The target is a DUF1801 domain-containing protein.

Target sequence: MTAPGVDALLRSVADGKLRQDCYFLVKLMQNVVGEPARVCGDSVLGFGSRPGRAAGAEGDFRLGFAPRRNEITLYLGGGLEGLETIVARLGKYRAGKACLHLKGLDGINPTVLQQLLVEANARARAG

Starting nanobody (VHH), numbered sequentially along the chain: DVQLVESGGGLVQPGGSLRLSCAASESAVRSHYLAWYRQGPGEQRELVAVIYIDGRTLYADSVKGRFTISRDNAKNMVYLLMSNLRPEDTAVYYCNRLGDEPWGQGTQVTVSS

Predicted complex (target, then binder):
């Protein structure tokens, strides 16, 4: 279930290791949200939609990520508030205001990542 | 057609070892990743180990150092070698492509004293 724009964005990730992590994240987020990825803006892969948001509006997805040159930025639709205990167990990350920056998934606990995404998706659905 | 069939579960005492097997179709072996999940009684399935097509692996902290995921592409097999098993490892274990339906029947691992 990969739309052509999503596939093109994933193929454009030059670093093969990071690209493989992106394929993993697409599948994991699709599984958690129950909806396929779509391209939001220029470089964000978004999953799901939030109540009361216009289609395509900034932050209308419940979960998303963007591949960067040497990292992946995770976007959690409801922000990080309330998720601190889960995030603390995630592994290697750098927190932004409403996002998490990962150098790839090698330093990430996949069980905690899944738990984080499940909870973040649930919170974004409620809001 | 993607088929993943789990086997190798059983009853084992704490500290014991088991090797789970996942017979995969040729197309499943060529996936970017394959994973082992487990589901304990009354729990949601949790992701415990991942192997990428390039050979990299990821593990949940609860199993790191005790479980080893591996694969044999010539035989279309993925394995989970479980060592130093604990009662909390008791679960039905599934091999899957990160949540693809349908799930297999799984293989039961029971760790009890």
């Amino acid at each position: 279930m990969t739309a052509p724009g999503v596939d093109a964005l994933l193929r454009s990730v030059a670093d093969g290791k990071l690209r493989q992590d992106c394929y993993f994240l697409v599948k994991l987020m699709q599984n958690v949200v129950g909806e396929p990825a779509r391209v939001c803006g220029d470089s964000v892969l978004g999953f799901g939609s939030r109540p009361g948001r216009a289609a395509g509006a900034e932050g209308d997805f419940r979960l998303g990520f963007a591949p960067r040159r040497n990292e992946i930025t995770l976007y959690l639709g409801g922000g990080l508030e309330g998720l601190e205990t889960i995030v603390a167990r995630l592994g290697k990350y750098r927190a932004g205001k409403a996002c998490l920056h990962l150098k790839g998934l090698d330093g990430i606990n996949p069980t905690v990542l899944q738990q984080l995404l499940v909870e973040a998706n649930a919170r974004a659905r409620a809001g | 057609d993607v088929q993943l069939v789990e086997s190798g579960g059983g009853l084992v005492q704490p500290g014991g070892s088991l090797r789970l097997s996942c017979a995969a179709s040729e197309s499943a072996v060529r996936s970017h990743y394959l994973a082992w999940y487990r589901q304990g009684p009354g729990e949601q399935r949790e992701l415990v180990a991942v192997i990428y097509i390039d050979g990299r692996t990821l593990y949940a902290d609860s199993v790191k150092g005790r479980f080893t995921i591996s694969r044999d592409n010539a035989k279309n097999m993925v394995y989970l070698l479980m060592s130093n098993l604990r009662p909390e490892d008791t679960a039905v274990y599934y091999c899957n492509r990160l949540g693809d339906e349908p799930w297999g029947q799984g293989t039961q691992v029971t760790v009890s004293s």

All structures and effects on binding described here are computed predictions, not measurements.

## Variant 1: Arg56 and Leu98

The binder receives tryptophan in place of both Arg56 in CDR2 and Leu98 in CDR3. Arg56 forms salt bridges with the target's Asp21 and Asp106 and hydrogen-bonds to its Lys17 backbone, while Leu98 rests against target Phe24 and Lys27.

For this binder, the pair is predicted to hinder binding severely, and the starting design remains the current lead. No reliable binding pose emerges. Losing the salt bridges is a plausible cause, but the two edits' effects cannot be separated.

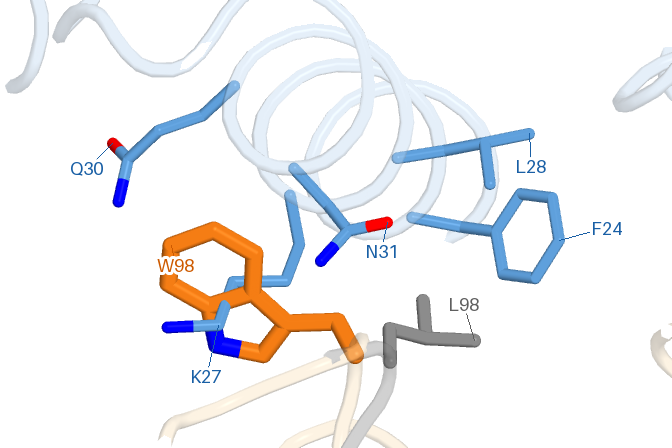
Tryptophan (orange, new) in place of Leu98 (gray, old), overlaid on the earlier pose near target Phe24, Lys27 and Leu28 (blue). Each close-up shows one of several predicted models, with close polar atoms joined by dashes; the text counts only contacts that most of the models share.

## Variant 2: Val50

This variant has leucine in place of Val50, a CDR2 residue touching the target's Phe24.

The predicted consequence is weakened binding, so valine stays. The binder can no longer be placed with confidence; perhaps the longer side chain fits less well against Phe24.

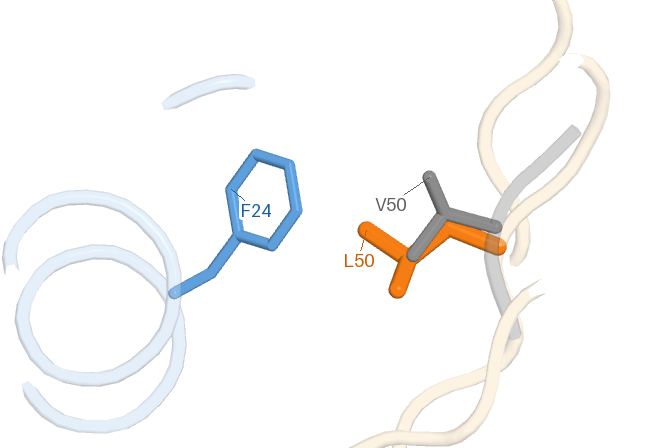
Leucine in place of Val50, beside target Phe24.

## Variant 3: Tyr33

In CDR1, leucine goes in place of Tyr33, whose ring lies against the target's Tyr23, Phe24 and Lys27.

Relative to the current lead, predicted binding improves, and the edit is carried forward. Leu33 touches only Phe24, and the binder's His32 loses its contact with target Tyr23. This thinner set of contacts does not explain the gain.

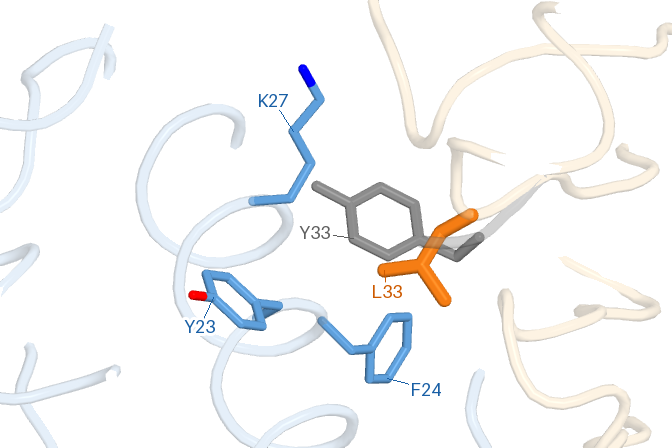
Leucine in place of Tyr33, with target Tyr23, Phe24 and Lys27.

## Variant 4: Leu98

The edit is phenylalanine in place of Leu98, which contacts target Phe24 and Lys27 and now also makes a backbone hydrogen bond to target Asn31.

The edit is expected to leave the binder holding the target far less tightly, and it is dropped. No dependable pose results. A rigid ring may be hard to accommodate in CDR3 as the loop currently sits.

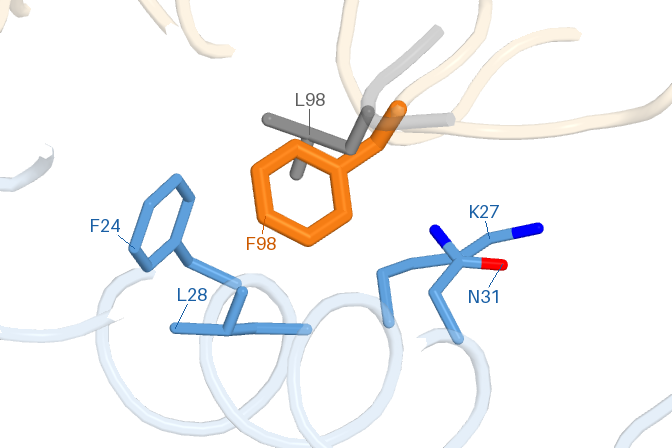
Phenylalanine in place of Leu98, near target Phe24, Lys27, Leu28 and Asn31.

## Variant 5: Leu33 and Leu98

Phenylalanine goes in place of both Leu33 and Leu98. Both leucines touch the target's Phe24, and Leu98 also reaches its Lys27 and Asn31.

The pair leaves the nanobody a much weaker binder in the prediction, so both leucines stay. The pose is again uncertain, suggesting that a ring at 33 cannot rescue a ring at 98 in this background.

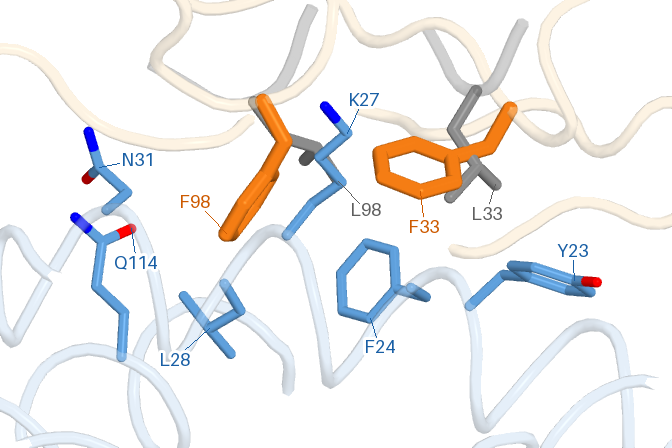
Phenylalanine in place of Leu33 and Leu98, with target residues including Tyr23, Phe24, Lys27 and Leu28.

## Variant 6: Tyr59

Here valine stands in place of Tyr59, a CDR2 residue that only grazes the target's Pro110.

For this binder, the edit greatly hinders modelled binding and is not kept. No trustworthy pose is found. So slight a contact hardly accounts for the loss; the tyrosine may instead support the binder's own structure.

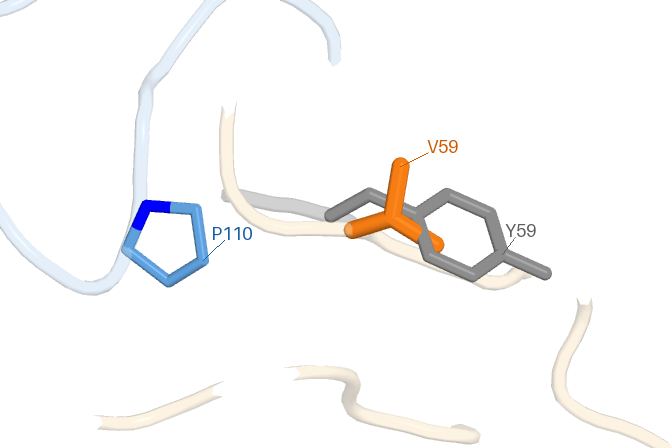
Valine in place of Tyr59, overlaid on the earlier pose near target Pro110.

## Variant 7: Tyr52

The binder takes lysine in place of Tyr52. This CDR2 tyrosine sits against target Gln20, Asp21 and Phe24 and hydrogen-bonds to Asp21.

The computed consequence is sharply weakened binding, and the current lead stands. The variant has no well-defined pose. Lysine could in principle pair with Asp21, but a flexible, charged chain is probably a poor substitute for a ring beside Phe24.

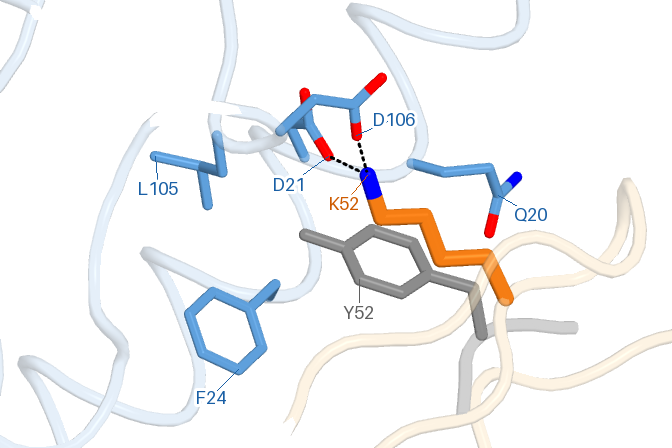
Lysine in place of Tyr52, near target Gln20, Asp21, Phe24 and Asp106.

## Variant 8: Leu33

This variant puts proline in place of Leu33, the CDR1 contact with target Phe24.

Relative to the current lead, predicted binding deteriorates steeply, so leucine is retained. The complex cannot be modelled reliably. Proline restricts the backbone and lacks an amide hydrogen, so it may distort CDR1 while also offering less reach toward Phe24.

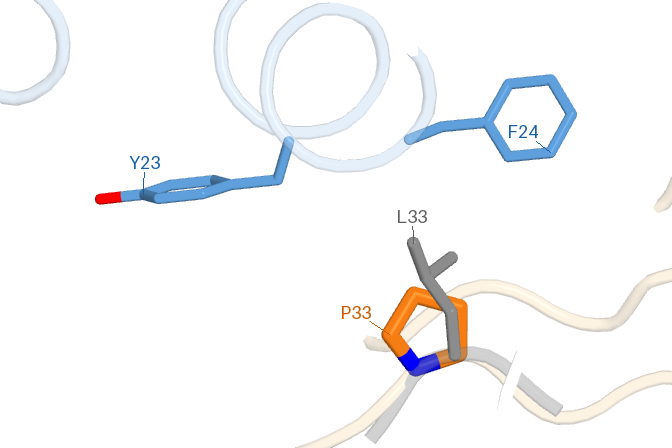
Proline in place of Leu33, overlaid on the earlier pose beside target Tyr23 and Phe24.

## Variant 9: Gly99

In CDR3, proline goes in place of Gly99, which just brushes the target's Asn31.

The edit is expected to leave the binder gripping the target more tightly, and this variant becomes the current lead. The pose shifts, with Pro99 meeting target Tyr23 and Val26. Binder Leu33 moves from target Phe24 to Gln20, binder Tyr37 gains contact with target Lys27 and Asn31, and binder Leu47 lets go of target Pro110 and Thr111. Replacing flexible glycine with proline may hold the loop in a useful shape while adding nonpolar surface.

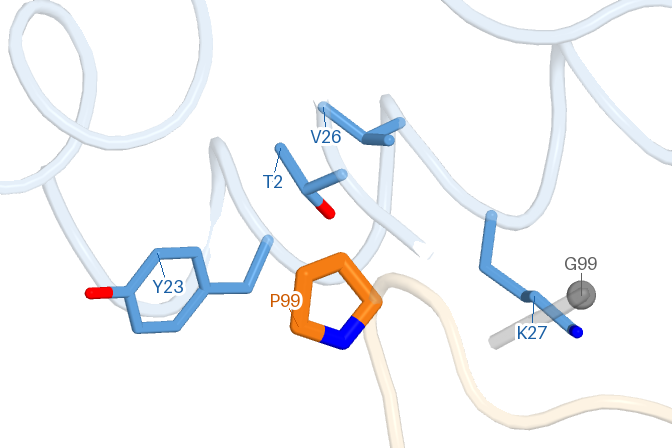
Proline in place of Gly99, with the old binder overlaid on the new pose near target Tyr23, Val26 and Lys27.

## Variant 10: Val50

The edit is tyrosine in place of Val50, which still touches target Phe24 in the shifted pose.

Tyrosine leaves the nanobody a weaker binder by prediction and is discarded. It contacts Phe24 as valine does and finds no new partner. As with leucine here, the extra bulk may simply fit less well.

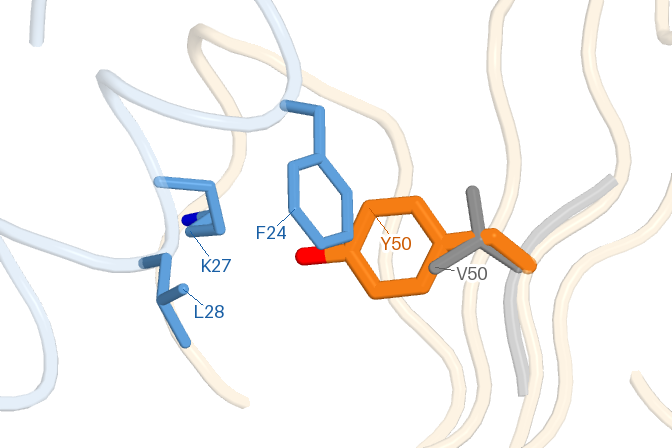
Tyrosine in place of Val50, with target Phe24, Lys27 and Leu28.

## Variant 11: Leu33 and Leu98

With Pro99 present, phenylalanine again goes in place of both Leu33 and Leu98. In the current lead, Leu33 touches target Gln20 and Tyr23, and Leu98 touches target Phe24 and Lys27.

For this binder, the pair is predicted to help binding, and both edits are carried forward. The pose shifts again: Phe33 lies against target Tyr23, Phe24 and Lys27, and Phe98 against target Phe24 and Leu28. Binder Tyr52 regains Phe24, and binder Leu47 recovers its hold on target Pro110 and Thr111. Meanwhile, binder Tyr37 leaves target Lys27 and Asn31, and binder Arg45 loses a backbone hydrogen bond to Asn31.

Aromatic rings now cluster around Phe24, which probably improves packing, though neither edit can be credited alone. The same pair does badly in variant 5, which differs only in having Gly99, so its value depends on the proline, perhaps through the shape of CDR3.

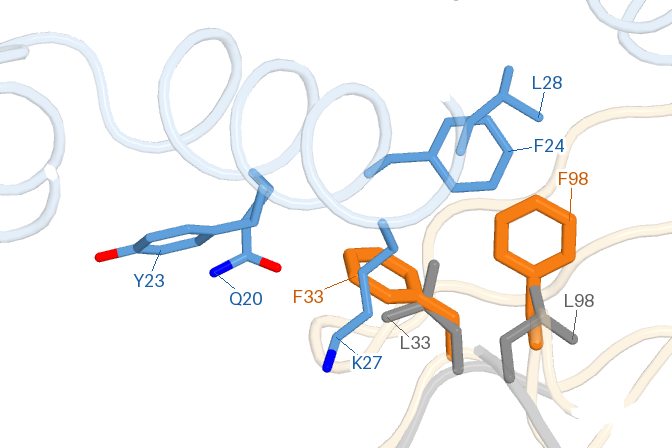
Phenylalanine in place of Leu33 and Leu98, with the old binder overlaid on the new pose near target Tyr23, Phe24, Lys27 and Leu28.

## Variant 12: Val50

This variant has threonine in place of Val50, another of the residues touching target Phe24.

The predicted consequence is greatly weakened binding, so valine stays. No convincing pose emerges. Threonine has nearly valine's shape but swaps a methyl for a hydroxyl, which is likely costly to bury against a phenyl ring. Taken with leucine and tyrosine, this suggests that position 50 needs to be both small and nonpolar.

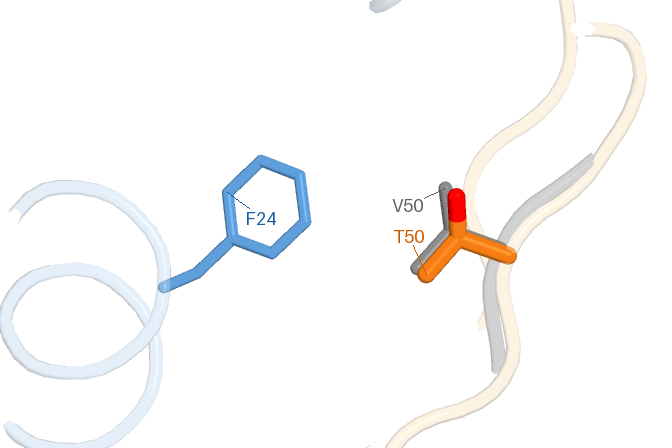
Threonine in place of Val50, overlaid on the earlier pose beside target Phe24.

## Variant 13: Tyr59

The binder receives aspartate in place of Tyr59, which makes only glancing contact with target Asn109 and Pro110.

Relative to the current lead, computed binding deteriorates, and the edit is dropped. Asp59 skims the same residues, while binder Asp54 loses contact with target Gln20. As with valine at 59, the effect may be indirect, through the way CDR2 is supported.

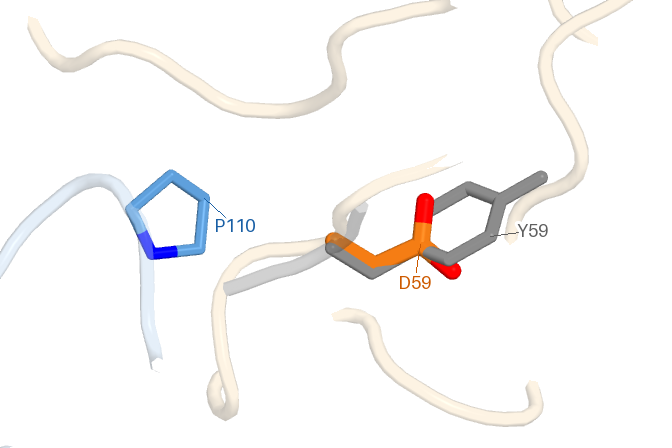
Aspartate in place of Tyr59, near target Pro110.

## Variant 14: Tyr52, Ile53 and Asp54

CDR2 takes phenylalanine in place of Tyr52, proline in place of Ile53 and glycine in place of Asp54. Tyr52 contacts target Gln20, Asp21 and Phe24, with a hydrogen bond to Asp21. Asp54 rests on Gln20, which Ile53 scarcely reaches.

Together, the edits are expected to leave the binder more tightly bound, and all three enter the current lead. Phe52 keeps Gln20 and Phe24 but gives up Asp21, while Pro53 and Gly54 make no lasting target contact. The contacts do not explain the gain. Proline followed by glycine often favors a tight turn, which might stabilize CDR2, but no single edit is isolated.

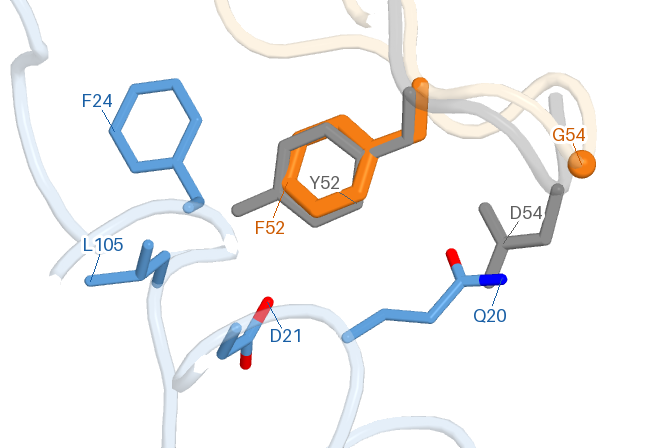
Phenylalanine in place of Tyr52 and glycine in place of Asp54, near target Gln20, Asp21 and Phe24.

## Variant 15: Leu58

The edit is phenylalanine in place of Leu58, a CDR2 residue nestled against target Leu105 and Pro110.

It leaves the nanobody a far weaker binder in the prediction and is not kept. Phe58 retains both contacts and adds target Phe24 and Ile108. The ring may crowd a space that suits leucine; touching more residues need not mean fitting better.

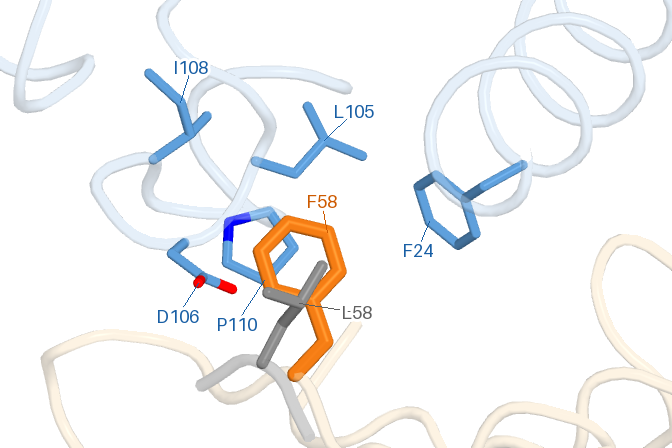
Phenylalanine in place of Leu58, among target Phe24, Leu105, Ile108 and Pro110.

## Variant 16: Phe33 and Phe52

Two earlier residues return: leucine in place of Phe33 and tyrosine in place of Phe52. Phe33 touches target Tyr23, Phe24 and Lys27, and Phe52 touches target Gln20 and Phe24.

For this binder, the pair hinders predicted binding, so both phenylalanines stay. Leu33 reaches only Phe24, Tyr52 restores the hydrogen bond to target Asp21, and binder Leu58 gains contact with Phe24. Reduced packing at 33 may outweigh these additions, although either edit could be responsible.

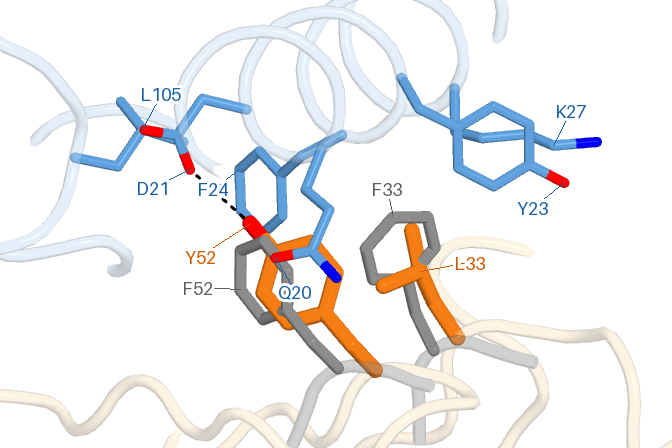
Leucine in place of Phe33 and tyrosine in place of Phe52, with target Gln20, Asp21, Tyr23, Phe24 and Lys27.

## What the predictions favor

The best design is variant 14, predicted to bind far better than the starting nanobody. It carries Phe33, Phe52, Pro53, Gly54, Phe98 and Pro99, and its interface is modelled with confidence.

Final sequence: DVQLVESGGGLVQPGGSLRLSCAASESAVRSHFLAWYRQGPGEQRELVAVIFPGGRTLYADSVKGRFTISRDNAKNMVYLLMSNLRPEDTAVYYCNRFPDEPWGQGTQVTVSS

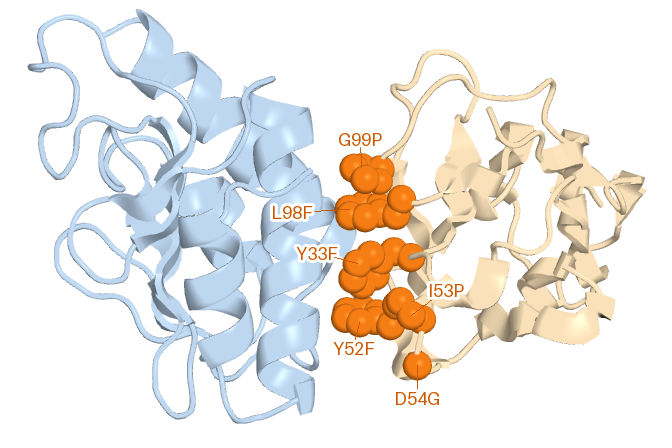
The final complex, with the target pale blue, the binder pale orange and the side chains that differ from the start as orange spheres.

The predictions favor a binder that surrounds the target's helical Phe24 with nonpolar side chains: phenylalanines at 33, 52 and 98, and a compact valine at 50. The phenylalanine pair at 33 and 98 is favored only alongside binder Pro99, which in the final pose lies against target Lys27 and Asn31.

Beside this core, binder Leu58 and framework Leu47 cover the patch formed by target Leu105 and Pro110. Leu47 adds a backbone hydrogen bond to target Thr111, and binder Asp61 touches target Asn109. Binder Arg56 supplies a positive charge for target Asp21 and Asp106, despite the nearby positive Lys17; it seems worth keeping, though it is never edited alone.

On the binder, the predictions disfavor larger or polar residues at 50, lysine at 52, proline at 33 and phenylalanine at 58. They also favor keeping Tyr59, even though it hardly meets the target.